# Designing a minibinder against YjbR

The target is a YjbR protein from Actinomycetota, possibly a single domain of it. Its binding site spreads across beta strands and neighbouring loops, where aromatic side chains lie alongside several arginines.

Target sequence: MAVPIADFLAIIERLPGASGTDSERWTTFRVGGRTFGYLWPATSTVGLKQTIAEQLALVAERPDVFEIQFTAGAFGWVVVYLDGIERDELVELTFEAWRLTAPEDLVQRQGDRLPFPDRPREQGGQAGRTDWAVRNTSPGS

Starting binder, a helical design of 71 residues: GPPPTEEEIDEEQEDIQRAFFSSEDMTIEKFLELLKVIKAKYGDGGHADEVLESYDANPEAFSAAFERMTQ

Backbone model:
Amino acid sequence: MAVPIADFLAIIERLPGASGTDSERWTTFRVGGRTFGYLWPATSTVGLKQTIAEQLALVAERPDVFEIQFTAGAFGWVVVYLDGIERDELVELTFEAWRLTAPEDLVQRQGDRLPFPDRPREQGGQAGRTDWAVRNTSPGS
Amino acid sequence: GPPPTEEEIDEEQEDIQRAFFSSEDMTIEKFLELLKVIKAKYGDGGHADEVLESYDANPEAFSAAFERMTQ
Repeated sequence: MAVPIADFLAIIERLPGASGTDSERWTTFRVGGRTFGYLWPATSTVGLKQTIAEQLALVAERPDVFEIQFTAGAFGWVVVYLDGIERDELVELTFEAWRLTAPEDLVQRQGDRLPFPDRPREQGGQAGRTDWAVRNTSPGS
Repeated sequence: GPPPTEEEIDEEQEDIQRAFFSSEDMTIEKFLELLKVIKAKYGDGGHADEVLESYDANPEAFSAAFERMTQ
């Protein structure tokens, strides 16, 4: 069930224009100079911008996986526990965070194509790109 | 003055996160005081103001979230 931090980062790498800035205790993810996500490695949690309606729905349905990000709750931010989320759902939520934030031209070019890393739906036996878990046979193509 | 830009709103959120993580032994009382300073910097209606209002509206729920984030 758990999604490793490396798998979350692989999703981020598929998002056009996304970049990360590391701080001592977190990483901030931005697109077009605007923040759409956070990573807190110590607790294996991420913060993702959602609509307020989606934030409330996620927390109500699965409060052990999702929390209101209390430092930004009025603005739709959701804390996601990587240990309790399915990879495909994390891809969808991360894409939504990026789509809500990215410049319109990037959003239009991406359309509805979800940023699935090639490897998560494949076996881990595809050699060549990185160590254990991150395989890239056909990124975003 | 003019309404804050999207960049200024993002910078406020970063300042709140820096304040929250500025001490290994952060308390709710100390964090609330830091939020008042951030509110003074960025003005009403921003992130810090909303966080202060959320505490006032439901201190128990706020405290639970605070404790989870400080682990």

The binder's helix 1 runs from target Arg34, past Tyr38, to Trp26 and Trp40. Its other helices gather around the target loop from Phe70 to Phe75.

Every structure and outcome here comes from computation, with nothing measured in the laboratory. Each candidate is made from, and compared with, the best design so far, called the incumbent.

## Q13S

With Q13S, predicted binding is much weaker. In helix 1, binder Gln13 lies against target Tyr38, Ala72 and Trp77. Serine is probably too short to fill that space, although this candidate cannot be placed reliably on the target.

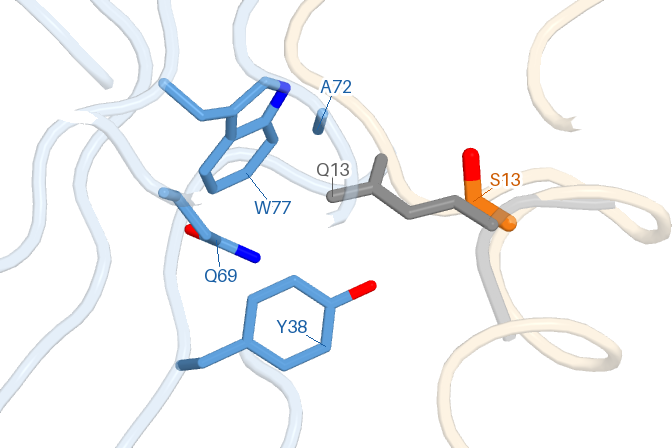
Q13S overlaid on the incumbent's pose, with the old side chain gray, the new one orange, and target Tyr38, Gln69, Ala72 and Trp77 blue. In every panel, a dashed line is a polar contact in that particular model; some don't hold up in repeat predictions, and the text doesn't count them.

## E14Y

E14Y is predicted to impair binding. Binder Glu14 hydrogen-bonds to target Thr28 and forms a salt bridge with Arg30. The candidate's pose is uncertain, but losing the negative charge beside that arginine is a plausible cause.

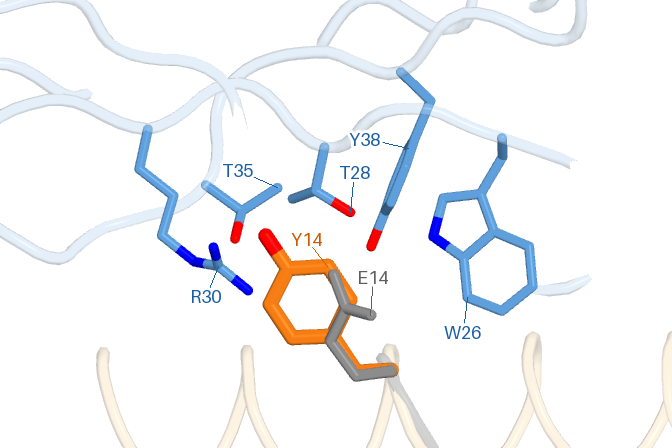
E14Y overlaid on the incumbent's pose, near target Thr28, Arg30 and Tyr38.

## F21K

The F21K candidate is expected to be a far weaker binder. Binder Phe21 nestles among target Arg25, Trp26 and Trp40. No dependable pose emerges with lysine, which presumably gives up aromatic packing while bringing a positive charge near the arginine.

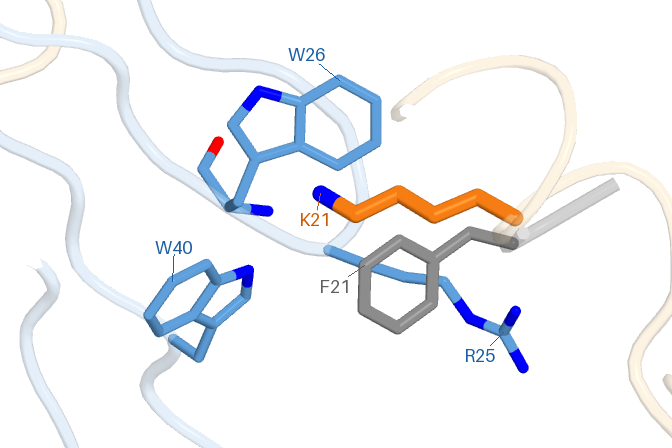
F21K overlaid on the incumbent's pose, near target Arg25, Trp26 and Trp40.

## E50Y

E50Y is predicted to improve binding greatly. In helix 3, binder Glu50 touches target Ala74 and Phe75, neither of which complements its charge. Tyrosine rests against Ala74, and its ring may suit this nonpolar patch better. The gain comes even though binder Gln17 and Arg68 lose hydrogen bonds to target Trp40 and Tyr81, respectively. This candidate becomes the incumbent.

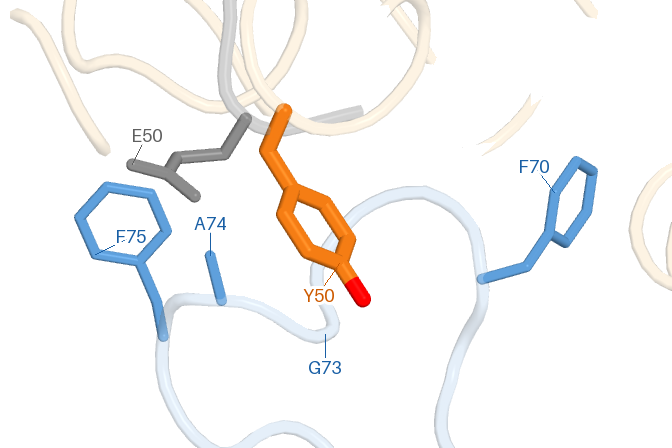
E50Y beside target Phe70, Gly73, Ala74 and Phe75.

## F20L

Adding F20L makes predicted binding stronger. Both side chains reach from helix 1 to target Phe70, and binder Phe31 loses its contact with target Thr71, so the contacts do not explain the gain. Perhaps the smaller leucine fits more comfortably. F20L is carried forward with E50Y.

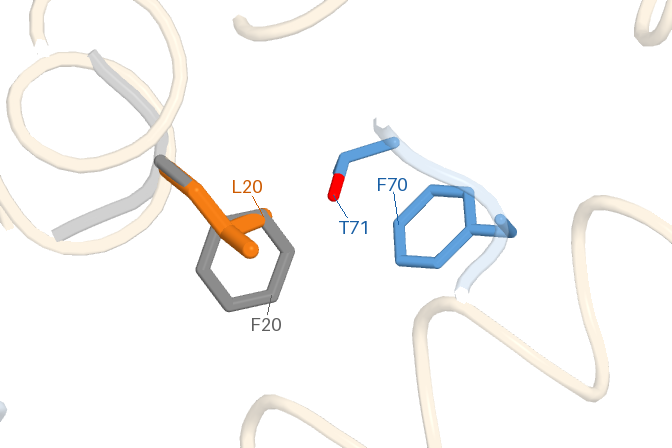
F20L beside target Phe70 and Thr71.

## Q13E

Q13E is expected to reduce affinity. Glutamate keeps the contact with target Tyr38 and hydrogen-bonds to Gln69 and Thr71, but leaves Trp77. The new bonds may not repay the lost packing and the cost of partly burying a charge.

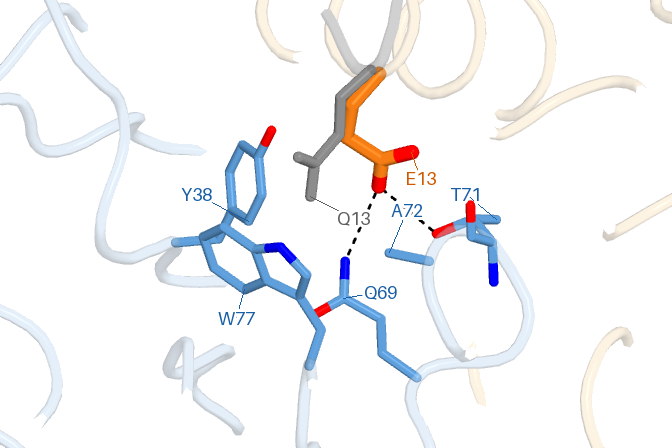
Q13E among target Tyr38, Gln69, Thr71 and Trp77.

## Y50R

The Y50R candidate is predicted to bind worse. Arginine touches target Ala74 and Phe75, as tyrosine does in the current incumbent. Since both glutamate and arginine trail tyrosine, this patch seems to prefer an uncharged ring to either charge.

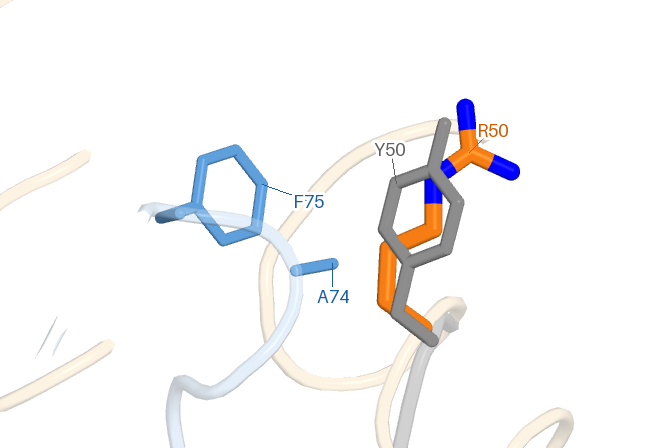
Y50R beside target Ala74 and Phe75.

## F62V

F62V leaves predicted binding about the same. From helix 4, valine still reaches target Phe70. Binder Val51 gains contact with that ring as Leu20 loses it, suggesting that the surrounding pocket can rearrange. The incumbent keeps Phe62.

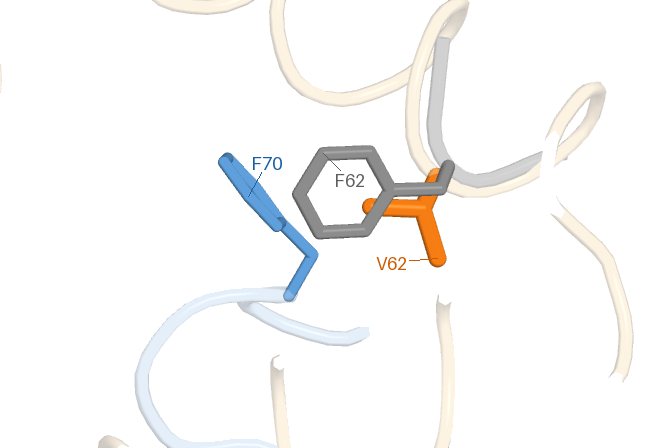
F62V beside target Phe70.

## R18K

Expected affinity hardly changes with R18K, which is not adopted. Lysine, like arginine, leans from helix 1 onto target Trp26, preserving a long, positively charged side chain there.

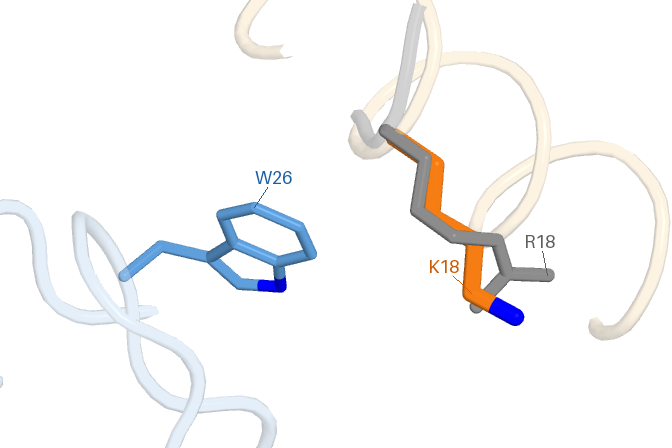
R18K beside target Trp26.

## F62L

The F62L candidate is predicted to bind about as well as the incumbent, which stays. Leucine maintains the contact with target Phe70. Together with valine, it suggests that this binder position does not need an aromatic ring.

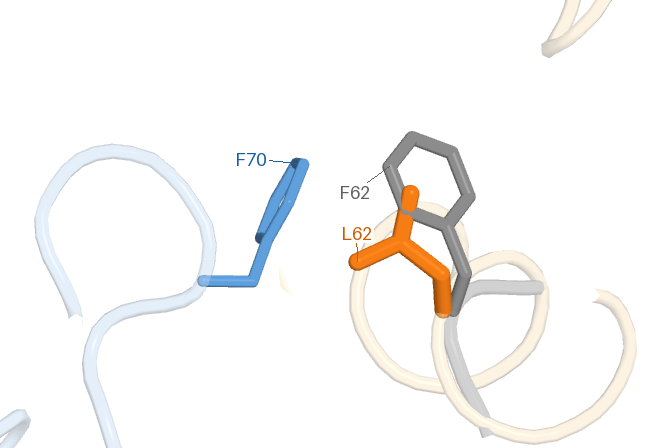
F62L beside target Phe70.

## L20Y

Predicted binding is weaker with L20Y. Binder Leu20 sits against target Phe70, whereas tyrosine finds no lasting contact with the target. Leucine now outranks both aromatic residues tried here, which points to a preference for a compact nonpolar side chain.

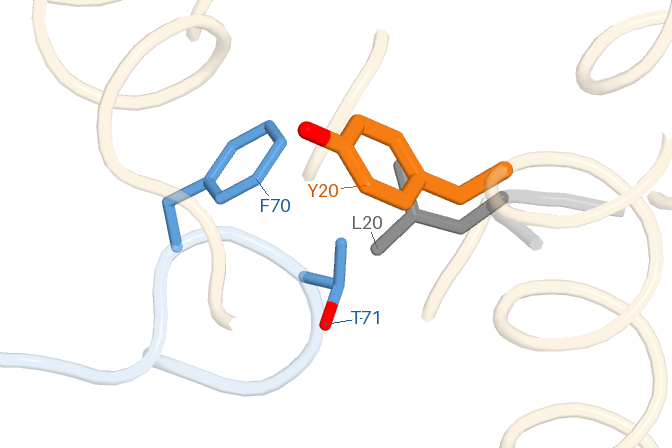
L20Y near target Phe70 and Thr71.

## H47P

H47P is predicted to impair binding. Binder His47, in helix 3, touches target Ala72 and Phe75, while proline retains only Phe75. Proline also constrains the backbone and might shift the binder, consistent with binder Asp10 and Gln13 losing packing against target Arg34 and Tyr38, respectively.

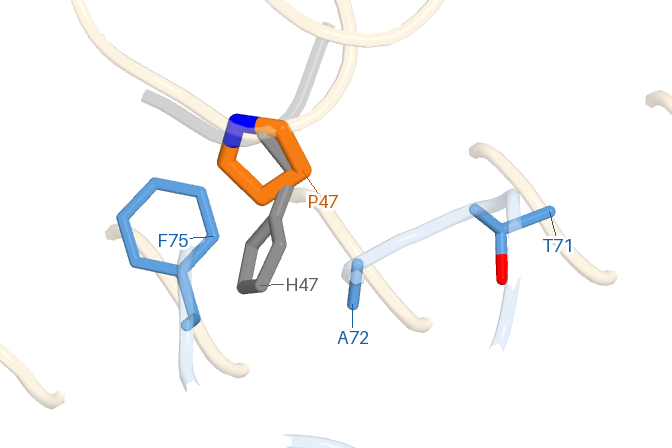
H47P near target Thr71, Ala72 and Phe75.

## F21E

F21E is expected to reduce affinity sharply. Glutamate forms a salt bridge with target Arg25 and still touches Trp26, but loses Trp40. An exposed charge pair is apparently a poor substitute for a ring lying against both tryptophans.

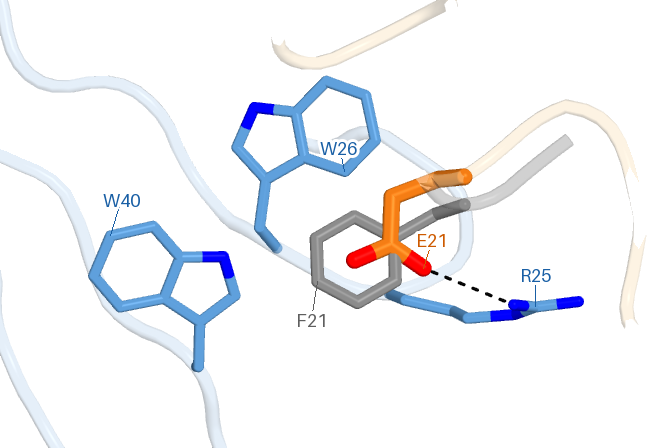
F21E among target Arg25, Trp26 and Trp40.

## G43N

With G43N, predicted binding is essentially unchanged. Neither glycine nor asparagine in this binder loop makes sustained contact with the target, and the replacement is not kept.

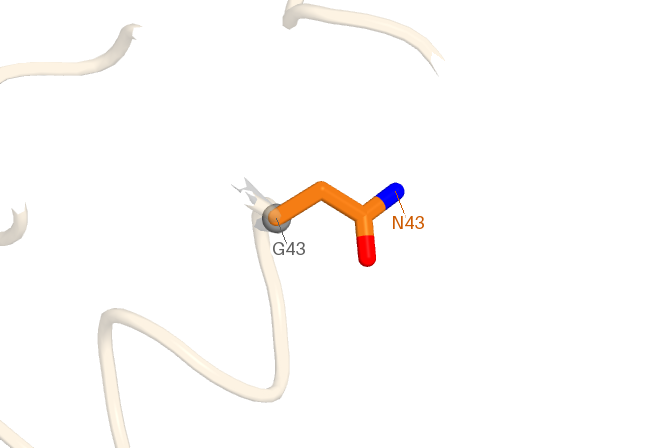
G43N, with no target residue near enough to draw.

## R18G

R18G makes little difference to predicted binding and is set aside. Glycine only grazes target Trp26, where arginine rests against it. A contact can therefore appear in a model while seemingly contributing little.

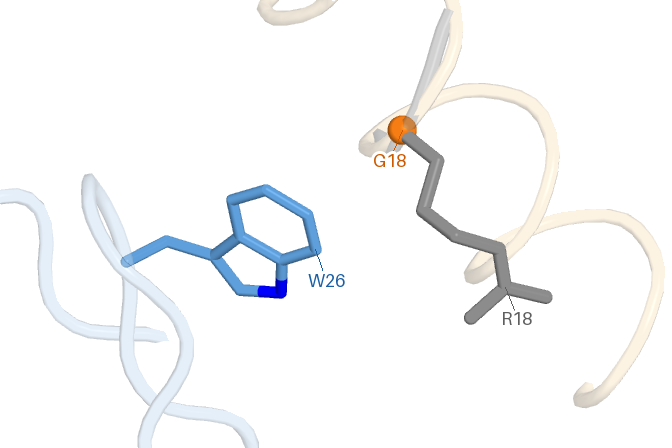
R18G beside target Trp26.

## M69Q

The M69Q candidate is expected to bind comparably to the incumbent. In helix 4, glutamine touches target Trp40 and Phe70 just as methionine does, so similar length may be enough despite the added polarity. The binder keeps Met69.

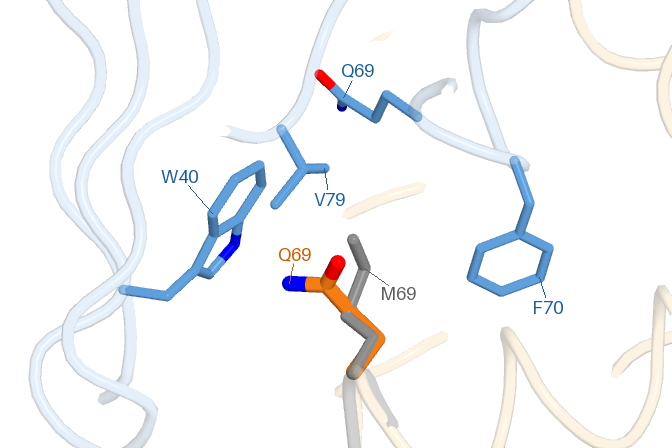
Binder replacement M69Q near target Trp40, Gln69, Phe70 and Val79.

## F21I

With F21I, the design is predicted to bind worse. Isoleucine holds on to target Arg25 and Trp26 but misses Trp40, which also loses contact with binder Gln17 and Met69. The penalty is smaller than for lysine or glutamate, suggesting that nonpolar character helps and that phenylalanine's broad ring adds needed reach.

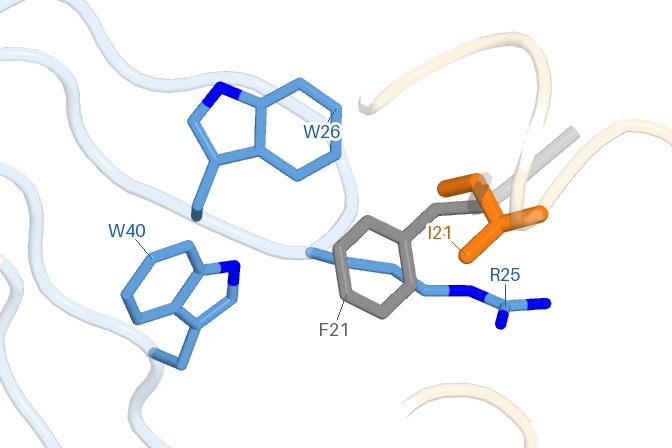
F21I among target Arg25, Trp26 and Trp40.

## A65W

Predicted binding is far weaker with A65W. Binder Ala65, in helix 4, touches target Phe70. Tryptophan reaches both Phe70 and Thr71, but binder Leu20 and Phe31 lose their hold on Phe70. The bulky ring probably crowds the pocket they help form.

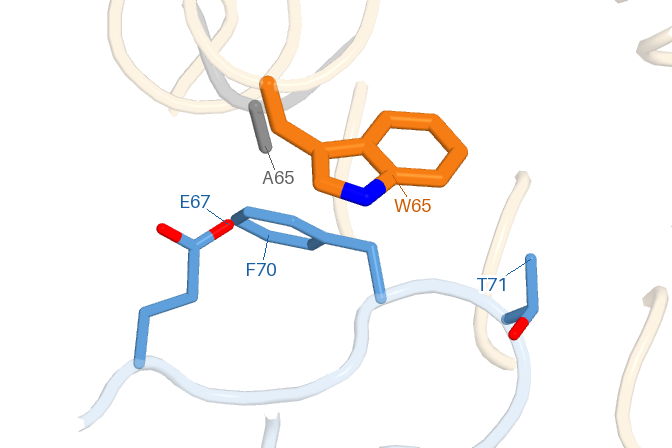
A65W near target Glu67, Phe70 and Thr71.

## G45E

G45E has no appreciable effect on expected affinity and is not retained. Either residue in this binder loop only brushes target Phe75. Elsewhere, binder Gln13 shifts from target Trp77 toward Thr71, among other rearrangements that bring no net benefit.

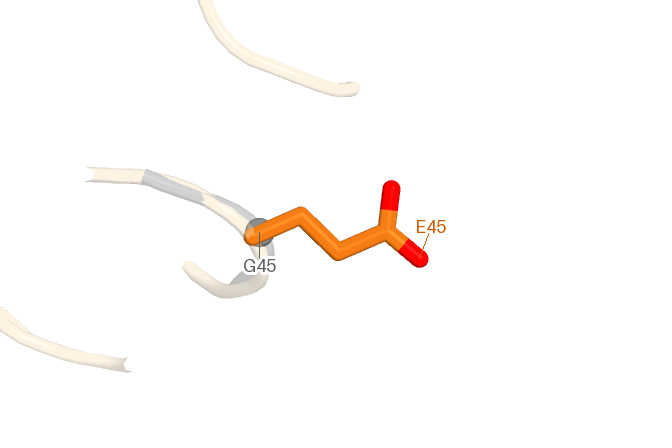
G45E, with no target residue near enough to draw.

## The design with E50Y+F20L

The best design overall carries E50Y+F20L. It is predicted to bind far better than the start, and its interface is modelled with confidence.

Final sequence: GPPPTEEEIDEEQEDIQRALFSSEDMTIEKFLELLKVIKAKYGDGGHADYVLESYDANPEAFSAAFERMTQ

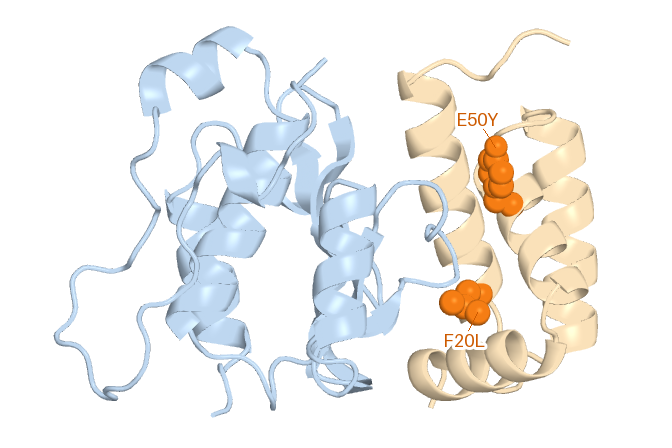
The final complex, with the target pale blue, the binder pale orange and the E50Y+F20L side chains as orange spheres.

## What this target wants from a binder

Along binder helix 1, the predictions favor neutral Gln13 against target Tyr38 and Trp77, acidic Glu14 beside target Thr28 and Arg30, and aromatic Phe21 across target Trp26 and Trp40. Binder Glu6 and Asp10 also pair with target Arg34, though no replacement tests their importance.

Around target Phe70, they favor a nonpolar pocket with room for the ring, with compact leucine at binder position 20 and small alanine at 65. Near target Ala72, Ala74 and Phe75, they favor histidine at binder position 47 and tyrosine at 50. Binder positions 18, 43, 45, 62 and 69 tolerate the replacements tried.

In the binder, the predictions argue against charge at 13, 21 or 50, a short side chain at 13, tyrosine at 14 or 20, proline at 47 and great bulk at 65. They favor preserving the packing against the target's aromatic residues over trading it for extra hydrogen bonds or salt bridges.